# Substitutions in a minibinder against thiamine-phosphate synthase

The target was thiamine-phosphate synthase from Thermus thermophilus, an enzyme of vitamin B1 biosynthesis. The site spanned helices and loops in which hydrophobic patches lay among charged side chains. All structures and binding effects described here were computed, not measured.

Target sequence: MLGRLYLVVTPRPGWSLEATLDRTERALAGGVEVVQLRAKDWEARPTLALGERMLALARRYGVPFFLNDRPDLAALLGADGVHLGQNDLTPEEARRFFAGMVGRSTHAPEQALRALEEGVDYLSVGPVWETPTKPGRPAAGLAYVRWAAENLGEKPWYAIGGIDLGNLDQVLEAGARRIVVVRAILDAPDPERAARALRERLYGVA

Starting binder, 66 residues: MKNIDVDELSDEEFKQLLFDIEDLRYLLMALAAAIPDEKERLRIARRFIKKYPKDLRKWLEMRAKQ

Backbone model:
Amino acid sequence: MLGRLYLVVTPRPGWSLEATLDRTERALAGGVEVVQLRAKDWEARPTLALGERMLALARRYGVPFFLNDRPDLAALLGADGVHLGQNDLTPEEARRFFAGMVGRSTHAPEQALRALEEGVDYLSVGPVWETPTKPGRPAAGLAYVRWAAENLGEKPWYAIGGIDLGNLDQVLEAGARRIVVVRAILDAPDPERAARALRERLYGVA
Amino acid sequence: MKNIDVDELSDEEFKQLLFDIEDLRYLLMALAAAIPDEKERLRIARRFIKKYPKDLRKWLEMRAKQ
């Protein structure tokens, strides 16, 4: 079952592999429930090297591990899932050679409805606000979150894009119960404490 | 820089592209393990590689040196 607090790990310039893993482990200790590696523009070998260690770490905490964009590398790692954007292989194409869970980014209701027909394991809804993580993508806003809450039924879905403890209440009021975060945990002075605070707020609303 | 149209490459040229670029050999391995039909493997691979214009650019530069 997919939990409410989903961390995307985007390696930062200047971080060693050990530093990236340490921050990930602190986040897991704080209660992160899903971890994705998003190594944008990395070559395959370094992605696999970090991915192998991050998968092992996530499994020690009983947390599913997703790889971004590359169902071929996800298959080689034995990842629990792959996350696909709108310009990646379709879920049908990825399932030809990857048997794990499939997540799908969506940015508008028509994409979300298509993801439901594709039979994905979850979809993301966003970005709620613009973020440096995906520059140039216009915000879909809280209106899209409200639409998702009213229309996606029991399919797991995650609000994503600029979410932190300071704006989380707005996202929850709009109807989200699952969130994806990047900077709010990864760049926090204390990732364990940041994860714990977000998780407590998420589960405090039922 | 002009986009390369991988769909205009012959199957032989396209297989050489996939072989020449180490990062894409992982895709070949995954497809070969899962899909016995070569035409189908190449069709999926052609769609996949369109997301990676930097690898296509590197390949063109390699061939220009020869």

Binder helix 2 rested Y26 against target A44, L48, L73 and L76, while helix 3 ran past target D88, L89, E93 and R96. Residues belong to the binder unless marked as the target's. Each variant was compared with its parent sequence, the best design up to that point.

## Polar contacts and the supporting helices

D23S/Y52Q was flagged as probably neutral for affinity. Serine removed an acid from beside target E43 but gave up a hydrogen bond to the backbone of target A44, and glutamine lost the tyrosine's packing against target R70. Relieved repulsion may have offset the lost contacts. Neither substitution was kept.

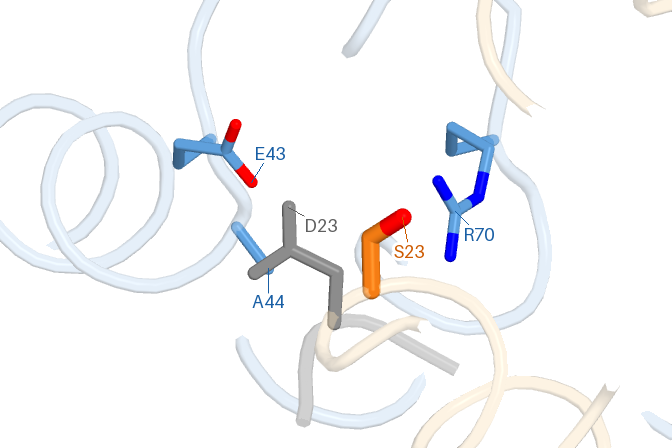
D23S with target E43, A44 and R70; close-ups show the old side chain in gray, the new in orange and target residues in blue. Only one of the repeated predictions is pictured each time, with dashes for its possible hydrogen bonds; the text counts only contacts that most of the models share.

For R47A, predicted affinity stayed at the level of the parent sequence, which was retained. Alanine abolished a salt bridge from helix 3 to target E93, suggesting that the arginine brought little net benefit.

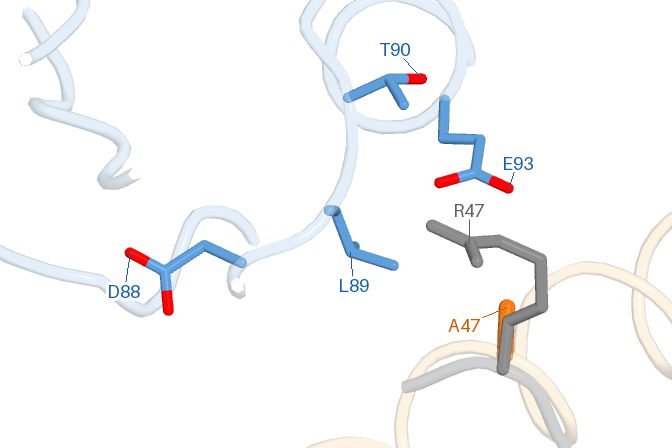
R47A with target D88, L89, T90 and E93.

With F19I/R63I in place, the binder was predicted to underperform the parent sequence. Neither position, in helices 1 and 4 respectively, contacted the target steadily. Salt bridges from E22 to target R45 and from K58 to target E43 disappeared, so the effect may have been indirect.

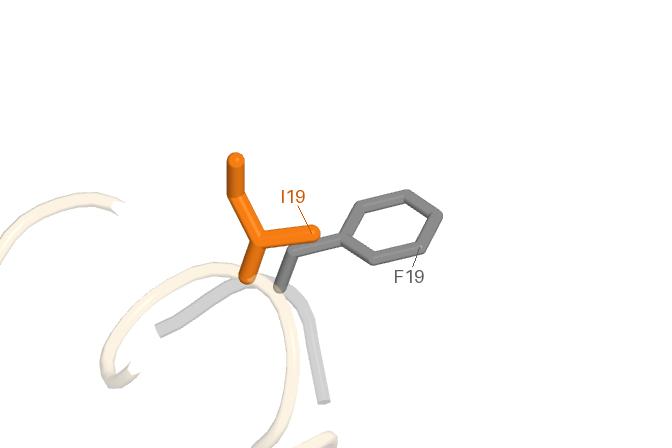
F19I, with no target residue near enough to draw.

## Helix 3 and the edges of the site

Introducing E22D/K51Y would probably compromise binding. The shorter D22 lost the salt bridge to target R45. Y51 packed along target N87, D88 and L89 and hydrogen-bonded to that loop's backbone, but forfeited lysine's salt bridges to target D69 and D88. Lost charge pairing at either position could account for the result.

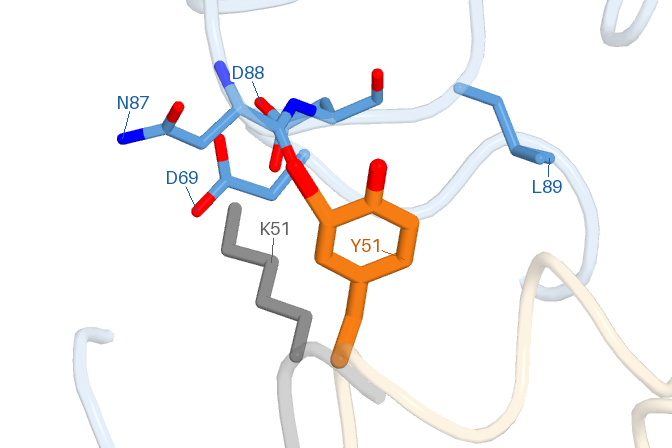
K51Y with target D69, N87, D88 and L89.

E40D/Y52E registered as a predicted loss of affinity. D40 kept the salt bridge to target R96 but no longer lay against it, and E52 lost contact with target R70. Both replacements offered less surface for packing, though their effects were not separated.

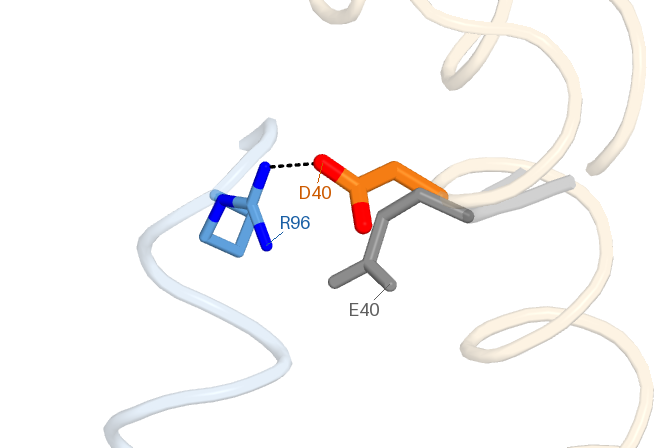
E40D with target R96.

For K2E/A34G, predicted affinity improved, and this variant became the parent sequence. Position 2 made no lasting target contact, while glycine at the end of helix 2 only grazed target F97, against which alanine had packed. E22 gained packing against target R45 and R47 a hydrogen bond to the backbone of target D88, but the substituted residues' own contacts did not explain the gain.

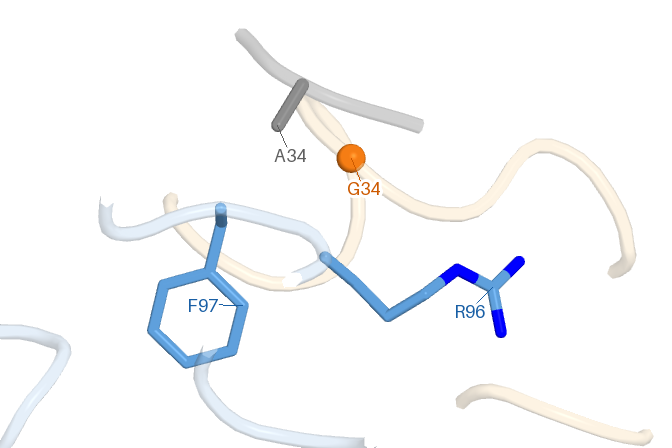
A34G with target R96 and F97.

## The central helices and the target's acidic residues

With Y26E/R47Y/K51R in place, the binder was predicted to fall far below the parent sequence, and it could not be placed reliably on the target. Exchanging the Y26 ring for a charge at a leucine-rich patch was a plausible cause, although the two basic residues facing target D88 and E93 changed as well.

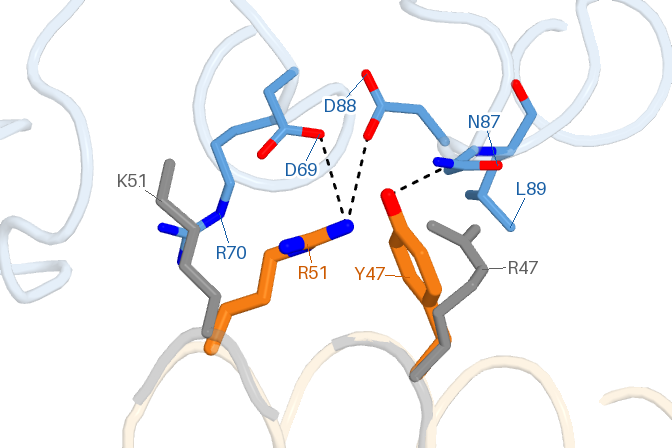
K51R and R47Y, with the parent binder laid onto the variant's pose, beside target D69, R70, N87, D88 and L89.

Making M29K/A32N/R47S would probably improve binding, and all three were carried forward. K29 gained packing against target L76, presumably through its aliphatic stem, while N32 made no steady contact. S47 hydrogen-bonded to target E93 in place of arginine's salt bridge, and K51 now paired with that glutamate. No single substitution could be credited from this variant alone.

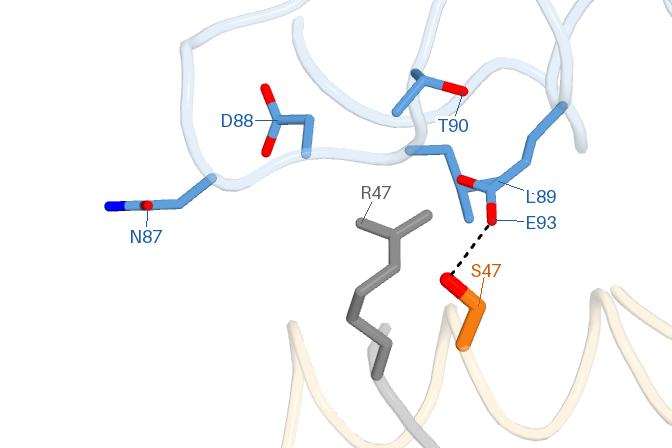
R47S with target N87, D88, L89, T90 and E93.

S47R/F48Y/K51S was flagged for a probable drop in affinity. R47 regained its salt bridge to target E93, and Y48 added a hydrogen bond to target R70. However, S51 offered only a hydrogen bond to the backbone of target N87, where lysine had lain along the loop and paired with target E93. The added contacts apparently did not compensate.

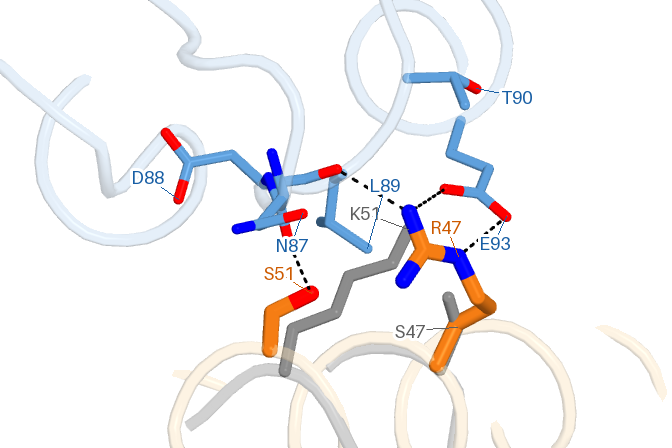
K51S and S47R with target N87, D88, L89, T90 and E93.

For L27R/R43E/K51N, predicted affinity was greatly diminished, and no dependable binding orientation emerged. On charge alone, R27 might have suited target D72, and binder E43 might have suited target R96. Losing leucine's close fit against target D72, or lysine's loop contacts, may have mattered more.

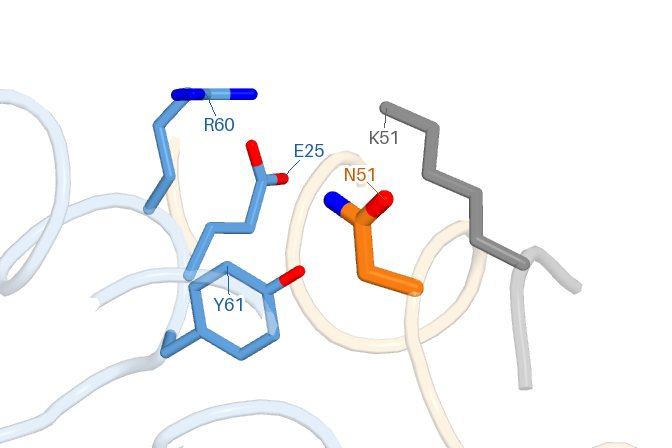
K51N, with the parent binder laid onto the variant's pose, beside target E25, R60 and Y61.

## Helix 4 and the residues preceding it

With K15I/D55H in place, the binder was predicted to outperform the parent sequence, and it became the new parent. Neither new residue touched the target steadily. Removing D55 in helix 4 from the vicinity of target E43 plausibly eased repulsion, though a contribution from I15 in helix 1 could not be excluded.

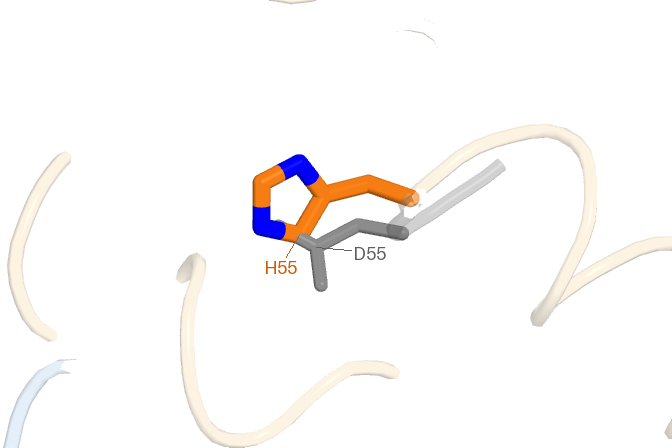
D55H, with no target residue near enough to draw.

Introducing S47Y/K51N would probably compromise binding severely. Y47 lay against target L89 and E93 but lost serine's hydrogen bond to the latter, and N51 reached only target N87. Both K29 and A30 lost contact with target L76, suggesting that the disturbance in helix 3 spread to helix 2.

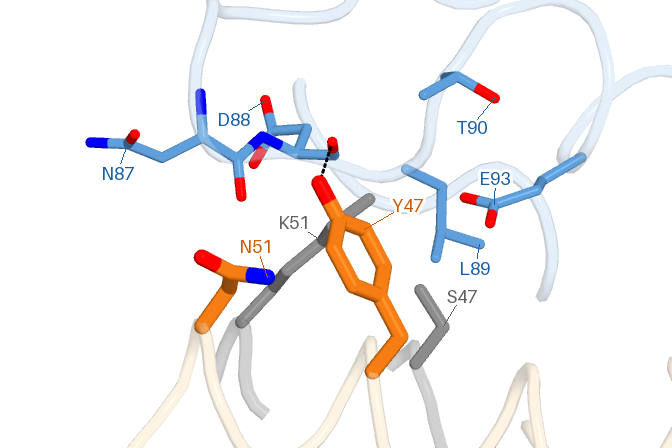
K51N and S47Y with target N87, D88, L89, T90 and E93.

I49V registered as a slight predicted gain in affinity and was kept. Neither side chain at this helix 3 position engaged the target steadily, and K51 lost its packing against target N87. The contacts did not explain the gain.

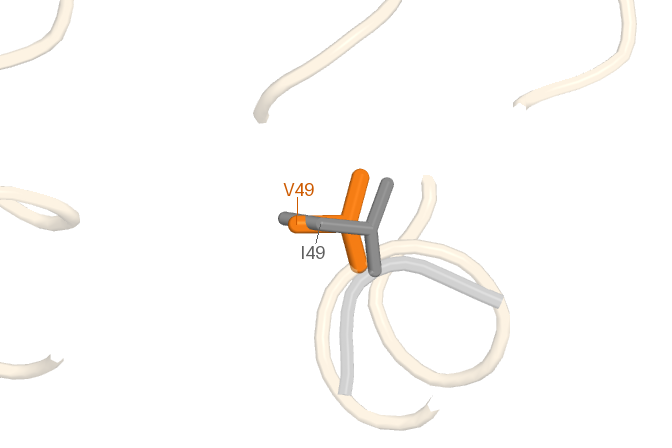
I49V, with no target residue near enough to draw.

## Aromatic contacts and the surface around target L89

For Y26W/L27K/Y52W, predicted affinity fell sharply, and the binder's placement became uncertain. In the parent sequence, Y26 covered the leucine-rich patch, L27 lay against target D72, and Y52 hydrogen-bonded to target D88 and the backbone of target D69. Larger rings or the new charge may have disrupted this fit.

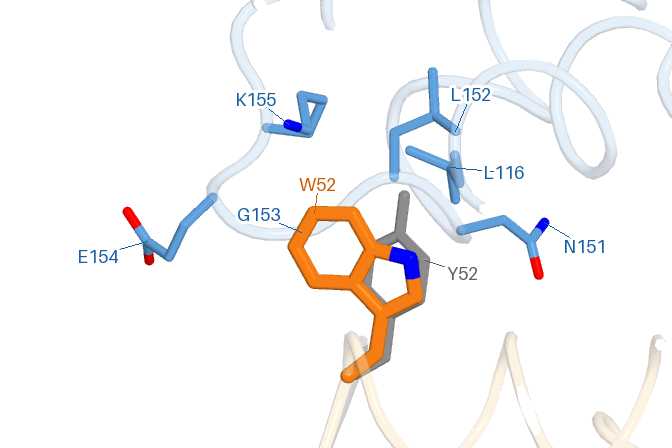
Y52W, with the parent binder laid onto the variant's pose, beside target L116, N151, L152, G153, E154 and K155.

With I4K/D5S/F48Y in place, the binder was predicted to match the parent sequence, which was retained. Positions 4 and 5 made no steady target contact. Y48 preserved the packing against target R70 and L89 and hydrogen-bonded to that arginine, while Y52 lost its bond to target D69, perhaps an even trade.

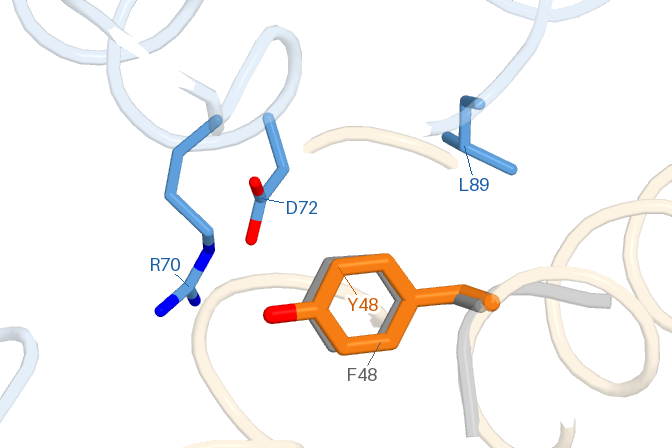
F48Y with target R70, D72 and L89.

Making I44M would probably weaken binding. Methionine kept isoleucine's contacts with target L89 and R96 and also reached target E93 and F97. However, L27 lost its backbone hydrogen bond to target D72, and E40 its packing against target R96. The longer side chain may have displaced its neighbours.

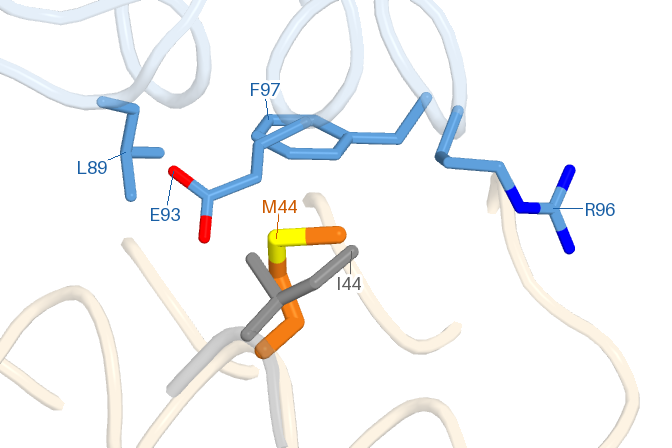
I44M with target L89, E93, R96 and F97.

S47R was flagged for a large predicted loss of affinity. Arginine replaced serine's hydrogen bond to target E93 with a salt bridge, while K51 lost its own bridge to that residue and Y52 its bond to target D69. The two basic side chains may have competed for one acid. Small size alone may not suffice, since R47A had been neutral in the starting sequence, where it did not bring K51 to target E93.

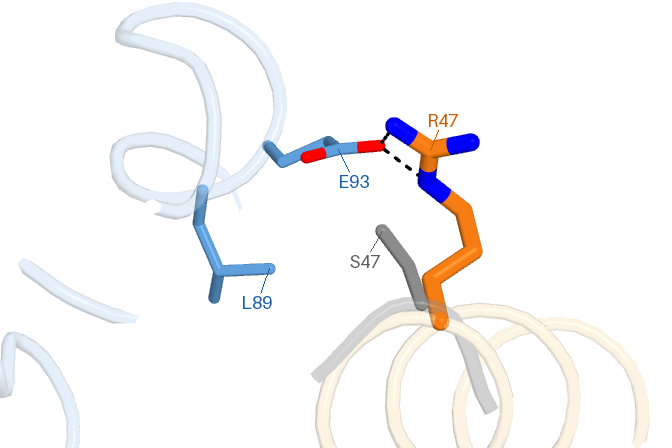
S47R with target L89 and E93.

## The interface as a whole

The best design carried K2E/K15I/M29K/A32N/A34G/R47S/I49V/D55H. It was predicted to bind far better than the starting binder, and its interface was modelled with confidence.

Final sequence: MENIDVDELSDEEFIQLLFDIEDLRYLLKALNAGIPDEKERLRIARSFVKKYPKHLRKWLEMRAKQ

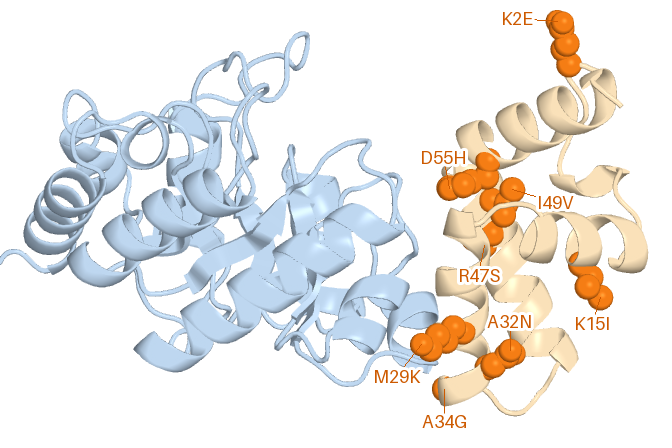
The final complex, with the target in pale blue, the binder in pale orange and side chains that differ from the start as orange spheres.

On helix 2, the predictions favored designs with Y26 on the target's leucine-rich patch, L27 against target D72, K29 against target L76 and E22 within reach of target R45. On helix 3, they favored branched I44 over methionine, an aromatic ring at position 48 against target R70 and L89, and small, polar S47 beside long, basic K51, both engaging target E93. Y52 added hydrogen bonds to the target's acidic loops. Among these interface positions, only 44 and 47 were varied alone, so the other preferences were less certain.

The predictions disfavored bulky residues at position 47, along with variants that replaced K51 or put a charge at positions 26 or 27. An acid at position 55, near target E43, also appeared best avoided. New contacts were no assurance of better predicted binding when existing ones were lost.